Engineer: The target is a P27 family phage terminase small subunit from Thioalkalivibrio thiocyanodenitrificans. What surface does our minibinder cover?

Target: MKNRFAPPETLAAPEADIFVRLRDDFDIQDAPGLVLLHQLCRAHQLAREAREIVAREGLVVDGKAHPLLATIRDAEKQLAATMRQMNFDVEPLQAVGRPPMVA

Starting binder: MEKIKEKPTLEELKELVDNSESDEDGAFAIDGKAPLWIIIDDNSGDPNYAPYSLFIISDYPESVFLEFETKEEAYEAALEYVKEQ

The two are predicted to dock like this:
């Protein structure tokens, strides 16, 4: 029963929704496109989950920046890079410059 | 953790950001307010990214991620964010 078009079961609900919306909006049916879409959703999930931990624990731990802040930055950069690889029309998600897509 | 005025000059902000040599050093206290994490990455030489990326993260789940062609634009955007806090 493996449906190659379904969002992977390991995606959380918000990212599974993003997966379905982008898959359907861009009619992604080929294996390379689905792999990139999965990578995009994974990066989005990592950034969101890391932010949730930082929100609970605070930006500063033991007098230093929280170690997951760098994880958030790296995930956001990967999200933007994956969107470019998919040849999406990447519009800025925030006021200045070209932000990644953020749910 | 270094401290930043509520209304720094551009030059003051540049110095703070430029002196952050590791990710752990990127956290700043704004006088009387919660801390921020501010990082500007130089991505030149990697075509998958814009030349400069600005990240600002606060204690809440919101973040700023913006891409720029020049570092000066990134500094100016960071300044505007800090002044509005």
């Amino acid at each position: 029963m493996k449906n190659r078009f379904a969002p992977p079961e390991t995606l959380a609900a918000p990212e599974a929704d993003i997966f379905v919306r982008l898959r359907d909006d861009f009619d992604i049916q080929d294996a390379p496109g689905l792999v990139l879409l999965h990578q995009l959703c994974r990066a989005h999930q990592l950034a969101r989950e890391a932010r949730e931990i930082v929100a609970r624990e605070g930006l500063v731990v033991d007098g230093k920046a929280h170690p997951l802040l760098a994880t958030i930055r790296d995930a956001e950069k990967q999200l933007a890079a994956t969107m470019r690889q998919m040849n999406f029309d990447v519009e800025p998600l925030q006021a200045v410059g070209r932000p990644p897509m953020v749910a | 953790m270094e401290k930043i005025k509520e209304k720094p000059t551009l030059e003051e902000l540049k110095e703070l950001v430029d002196n952050s040599e590791s990710d752990e050093d990127g956290a700043f206290a704004i006088d009387g307010k919660a801390p921020l994490w501010i990082i500007i990455d130089d991505n030149s030489g990697d075509p998958n990214y814009a030349p400069y990326s600005l990240f600002i993260i606060s204690d809440y789940p919101e973040s700023v991620f913006l891409e720029f062609e020049t570092k000066e634009e990134a500094y100016e955007a960071a300044l505007e964010y800090v002044k509005e806090q």

Analyst: Mainly a helix running from target Leu69 to Arg84, rich in arginine and lysine, and the preceding loop, with Leu59, Val60, Lys64 and Ala65. The binder lays its strands and loops across both. All structures and changes in binding here are computed, not measured.

Engineer: Each trial mutates the baseline, the best binder so far. What does E24D do? Loop residue Glu24 makes a salt bridge with target Lys64 and a backbone hydrogen bond with Ala65.

Analyst: Predicted binding is essentially unchanged, so the baseline stays. The shorter aspartate loses both interactions and only grazes Ala65, which suggests they contribute little.

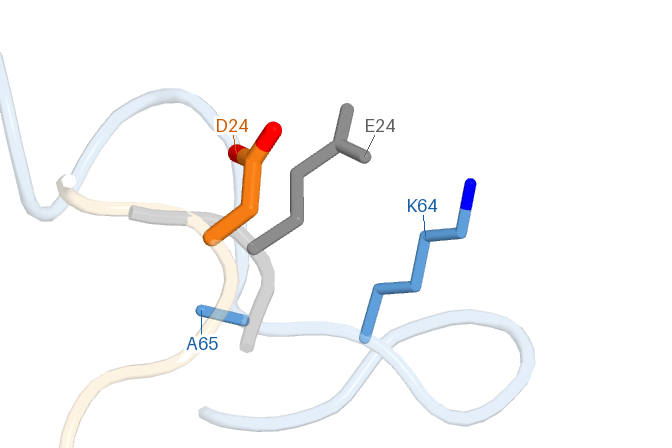
E24D beside target Lys64 and Ala65, with the old side chain gray, the new one orange and target residues blue. Here and below, any dashes link polar atoms that lie close in one sampled model; only those that persist from model to model count as bonds in the text.

Engineer: What about F55Y? Phe55, on the third strand, lies against target Arg73, Glu76 and Lys77.

Analyst: That is a predicted loss. Tyrosine keeps only Arg73, perhaps because its hydroxyl is hard to accommodate against the helix.

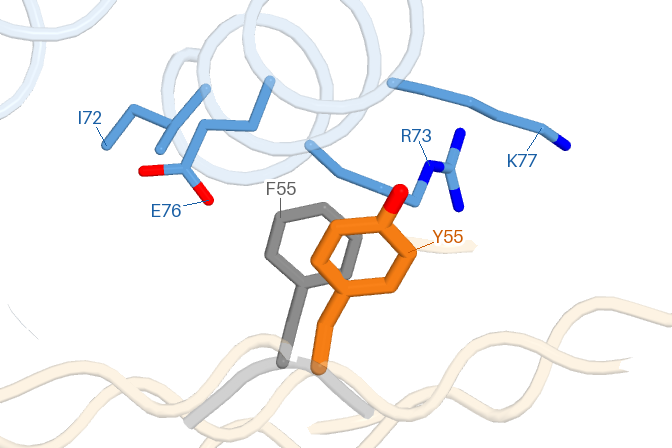
F55Y with target Ile72, Arg73, Glu76 and Lys77.

Engineer: E67M replaces a fourth-strand glutamate that pairs with target Arg84.

Analyst: The prediction hardly moves, and Glu67 stays. Methionine just brushes target Ala80. The salt bridge may be dispensable, or new contacts elsewhere may compensate.

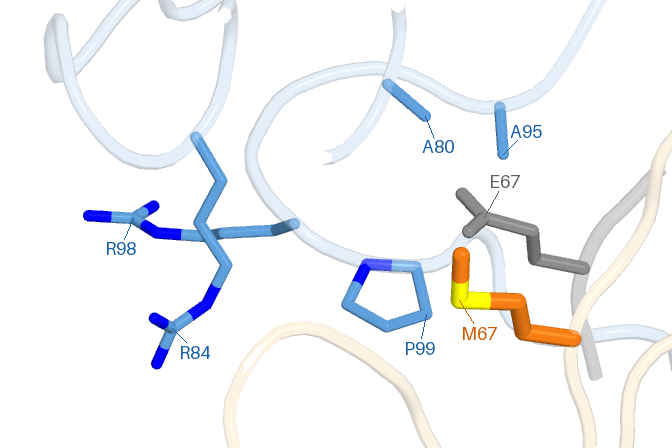
E67M with target Ala80, Arg84, Ala95, Arg98 and Pro99.

Engineer: And E24R, reversing the charge that pairs with target Lys64?

Analyst: Again there is no clear predicted change, and it is not kept. Arginine finds no lasting partner, further suggesting that this loop position matters little.

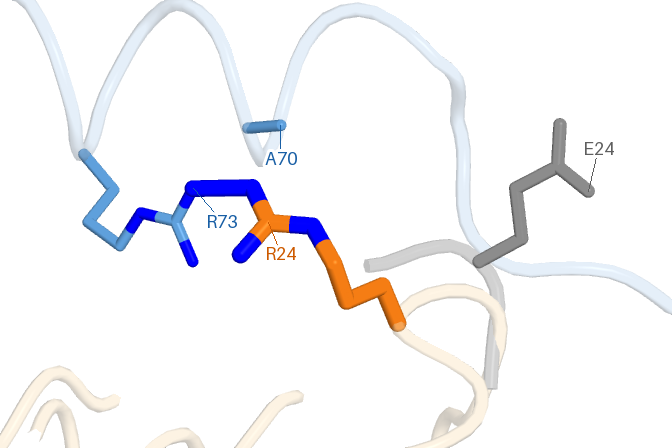
E24R with target Ala70 and Arg73, the old binder superimposed on the new pose.

Engineer: F65L changes a fourth-strand ring that rests on target Lys77 and Ala80.

Analyst: This is a better predicted binder and becomes the baseline. Leucine keeps Lys77, binder Ser53 now meets that lysine too, and binder Phe55 trades it for target Ile72. A smaller hydrophobic side chain may let the sheet settle better on the helix.

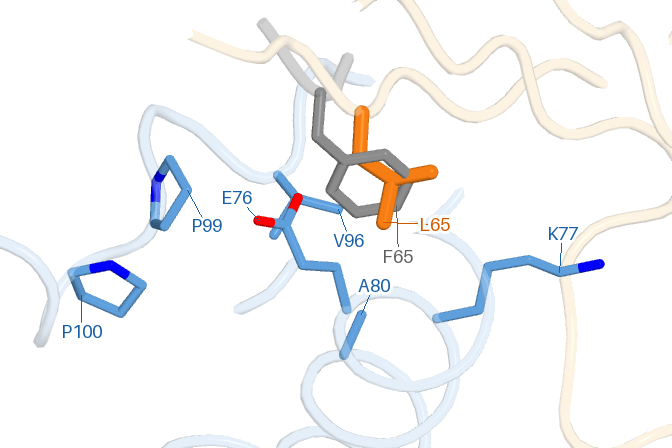
F65L with target Glu76, Lys77, Ala80, Val96, Pro99 and Pro100.

Engineer: How does A27K fare? Ala27, on the first strand, touches target Ala65.

Analyst: It brings a predicted loss. Lysine reaches target Val60 instead, while binder Trp37 and Phe55 each lose a helix contact. A charge probably suits this largely nonpolar patch poorly.

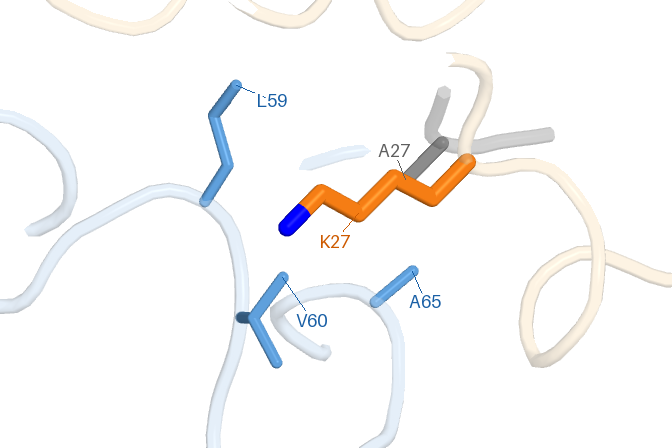
A27K with target Leu59, Val60 and Ala65.

Engineer: And A27L, at that same contact with target Ala65?

Analyst: A predicted gain, which the baseline takes on. Leucine spans target Val60, Lys64 and Ala65, apparently filling space that alanine leaves empty. The gain comes even though binder Glu24 loses its salt bridge.

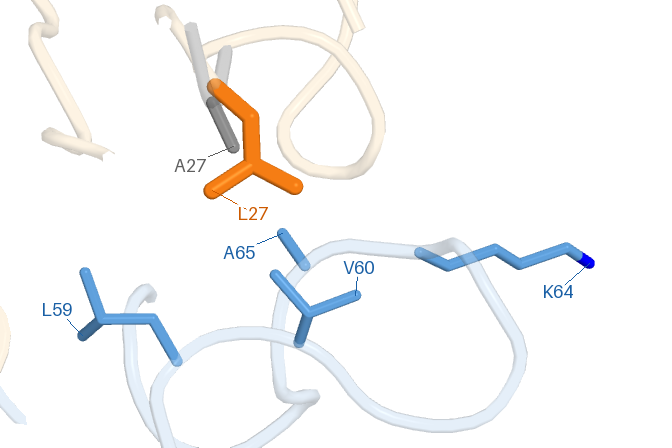
A27L with target Leu59, Val60, Lys64 and Ala65.

Engineer: P61R, S63A and L65T come together on the fourth strand. In the baseline, Pro61 touches target Arg51 and Ala55, Ser63 hydrogen-bonds to Arg51 and Glu76, and Leu65 rests on Glu76 and Lys77.

Analyst: The combination is a poorer predicted binder. Arginine has no stable contact, alanine cannot make serine's hydrogen bonds, and threonine keeps only Glu76. Any of these could be responsible.

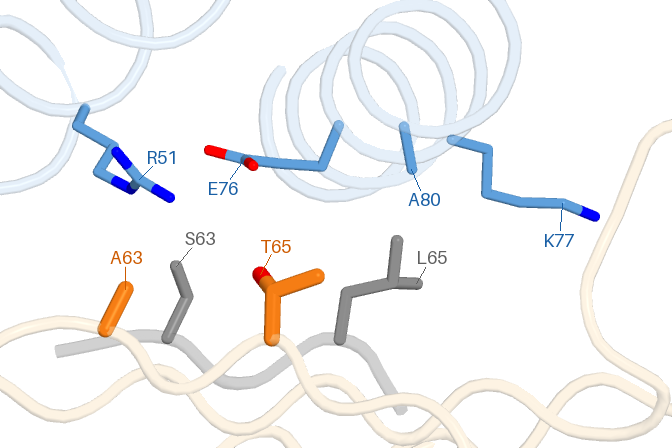
L65T and S63A with target Arg51, Glu76, Lys77 and Ala80.

Engineer: What of V17I? Val17 sits in the binder's first helix, with no regular target contact.

Analyst: Predicted binding stays level, and so valine remains. Isoleucine is also off the interface, which likely explains it.

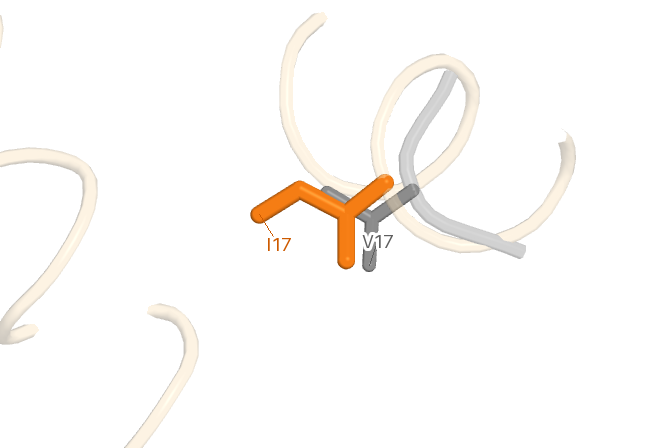
V17I, with no target residue near enough to draw.

Engineer: L27F puts a ring where leucine meets target Val60, Lys64 and Ala65.

Analyst: The predicted loss is large. Phenylalanine holds no consistent contact, and binder Trp37, Ile39 and Pro61 each lose one. The ring may be too bulky to fit without disturbing the rest of the interface.

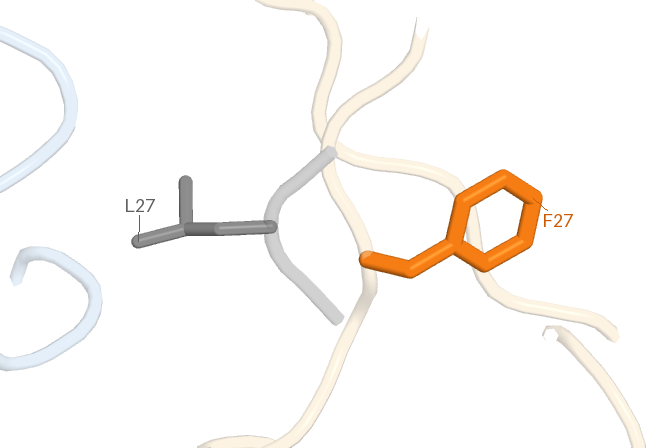
L27F, the old binder superimposed on the new pose, with no target residue near enough to draw.

Engineer: How about D23W, I39D and L65D? Loop residue Asp23 grazes target Ala65 in the baseline, Ile39 on the second strand touches Arg73, and Leu65 meets Glu76 and Lys77.

Analyst: Together they make a far poorer predicted binder. Tryptophan finds no steady partner. Binder Asp39 gains a salt bridge with target Arg73, but binder Asp65 sits near the like charge of target Glu76. Repulsion is a plausible cause, though this trial cannot isolate it.

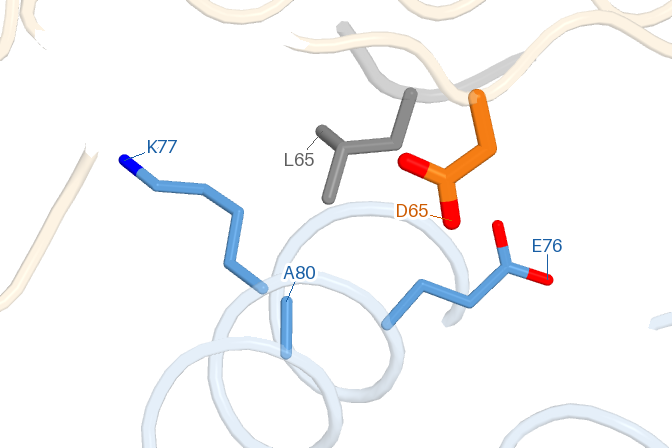
L65D with target Glu76, Lys77 and Ala80.

Engineer: Take D23A, L27F and L65K. Asp23 skims target Ala65, Leu27 covers the target loop, and Leu65 lies on Glu76 and Lys77.

Analyst: The result is a large predicted loss. The pose shifts, alanine still only skims Ala65, and lysine has no settled contact. Phenylalanine now touches target Leu59, Val60, Ala65 and Leu69, so more local contact need not mean a better design. L27F fares badly alone, leaving the others' share unclear.

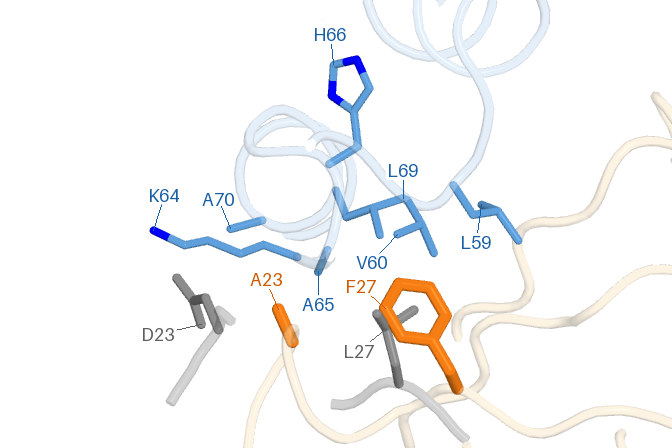
L27F and D23A with target Leu59, Val60, Lys64, Ala65, His66, Leu69 and Ala70.

Engineer: L65F restores the original ring where leucine touches target Glu76 and Lys77. What happens?

Analyst: It gives a predicted loss, although phenylalanine keeps both contacts and adds target Ala80. The contacts don't explain that, but it agrees with the earlier preference for leucine.

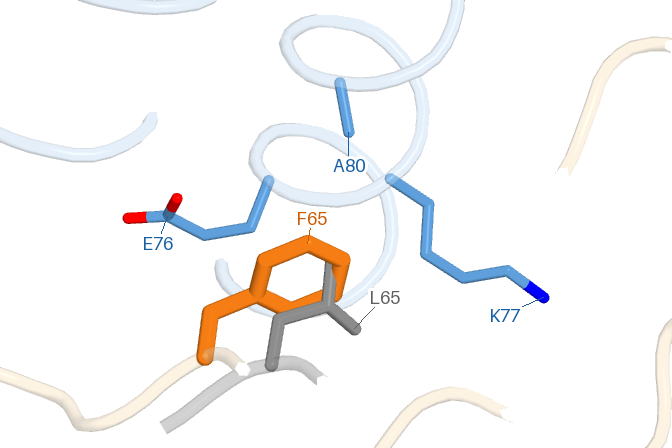
L65F with target Glu76, Lys77 and Ala80.

Engineer: And the opposite swap in F55L? Phe55 now lies on target Ile72, Arg73 and Glu76.

Analyst: This one is a poorer predicted binder. Leucine misses Ile72, and binder Trp37, Ile39 and Pro61 lose contacts too. Given the tyrosine result, this site seems to prefer a ring with no polar tip.

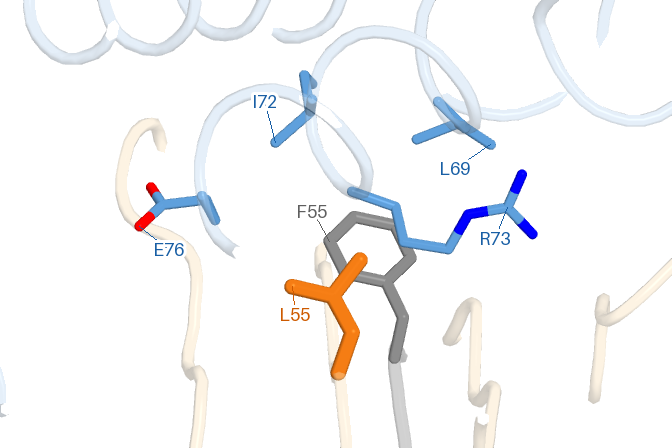
F55L with target Leu69, Ile72, Arg73 and Glu76.

Engineer: L65N puts a polar group of similar size in leucine's place against target Glu76 and Lys77.

Analyst: A predicted loss follows. Asparagine hydrogen-bonds to Glu76, but the pose shifts and packing is lost. Leucine probably does better by covering the carbon stretches of those charged side chains.

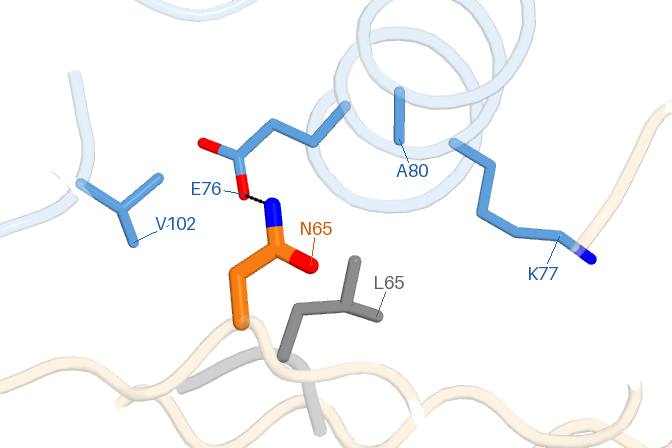
L65N with target Glu76, Lys77, Ala80 and Val102.

Engineer: What about W37Y, I39S and F55Y? Trp37, on the second strand, touches target Leu69, Ala70 and Arg73. Ile39 meets Arg73, and Phe55 meets Ile72, Arg73 and Glu76.

Analyst: They yield a poorer predicted binder. Binder Tyr37 lies on target Ala65 and Leu69, serine hydrogen-bonds to Arg73, and binder Tyr55 lacks the Ile72 contact. F55Y is unfavorable alone, so it may contribute, but the three cannot be separated.

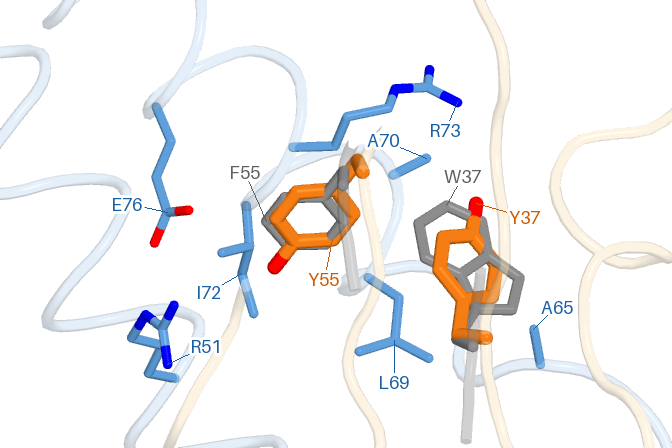
W37Y and F55Y with target Arg51, Ala65, Leu69, Ala70, Ile72, Arg73 and Glu76.

Engineer: And P35I, W37Y and P61L? Pro35, on the second strand, touches target Leu59, Trp37 covers Leu69, Ala70 and Arg73, and Pro61 meets Arg51 and Ala55.

Analyst: This set brings a predicted gain, and all three enter the baseline. Isoleucine only brushes Leu59, tyrosine rests on target Ala65 and Leu69 and hydrogen-bonds to Arg73, and leucine keeps Ala55. Binder Glu24 regains its salt bridge. Replacing two prolines might ease the strands, but no single mutation can take the credit.

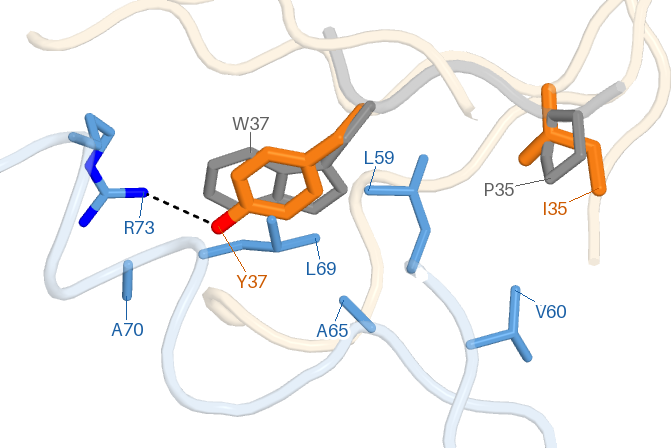
W37Y and P35I with target Leu59, Val60, Ala65, Leu69, Ala70 and Arg73.

Engineer: N48L changes a loop asparagine that hydrogen-bonds to target Gln85.

Analyst: Predicted binding is much the same, so Asn48 stays. Leucine leans on Gln85 and its backbone hydrogen-bonds to target Arg84, while binder Tyr37 loses its bond to Arg73. These changes may cancel.

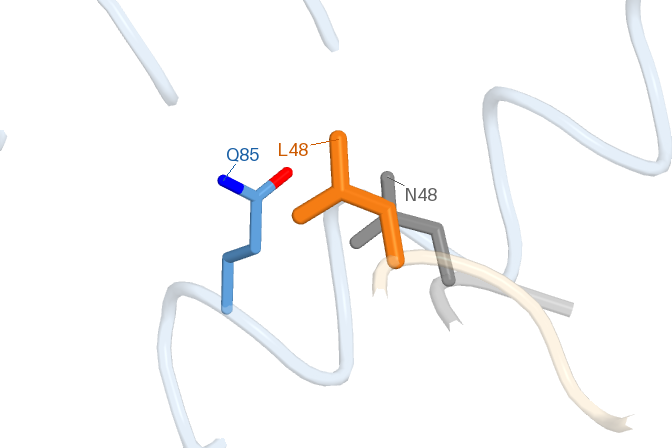
N48L beside target Gln85.

Engineer: Which design comes out best overall?

Analyst: The one carrying A27L, P35I, W37Y, P61L and F65L. It is a far better predicted binder than the start, with a confidently modelled interface.

Final binder: MEKIKEKPTLEELKELVDNSESDEDGLFAIDGKAILYIIIDDNSGDPNYAPYSLFIISDYLESVLLEFETKEEAYEAALEYVKEQ

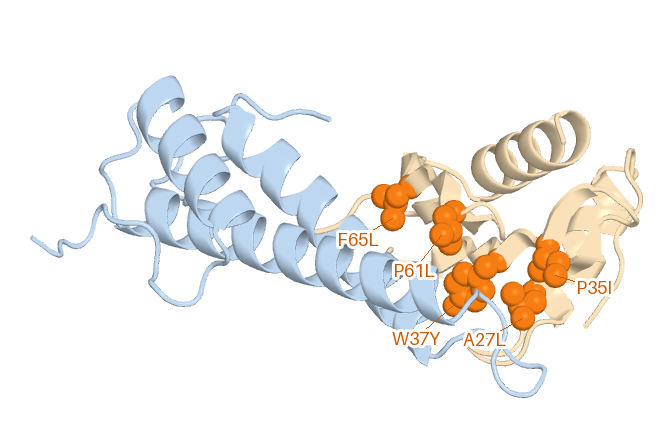
The whole final complex, target pale blue and binder pale orange, with side chains that differ from the start as orange spheres.

Engineer: So what does this target want from a binder?

Analyst: The predictions favor well-sized hydrophobic side chains at three binder positions: leucine at 27 against target Val60, Lys64 and Ala65, phenylalanine at 55 against Ile72 and Arg73, and leucine at 65 against Glu76 and Lys77. Binder Ile35, Tyr37 and Leu61 are favored only as a set.

Polar contacts surround these in the model. Binder Asp23 and Asp41 pair with target Arg73, binder Asp41 and Asn43 with target Lys77, and binder Ser63 with target Arg51, though none is tested alone. Binder positions 24, 48 and 67 tolerate the replacements tried.

The predictions argue against lysine or phenylalanine at binder position 27, tyrosine or leucine at 55, and phenylalanine or asparagine at 65. Charges at 65 also look unpromising, though they appear only in combinations. Even on this charged surface, the clearest predicted gains come from nonpolar side chains of the right size.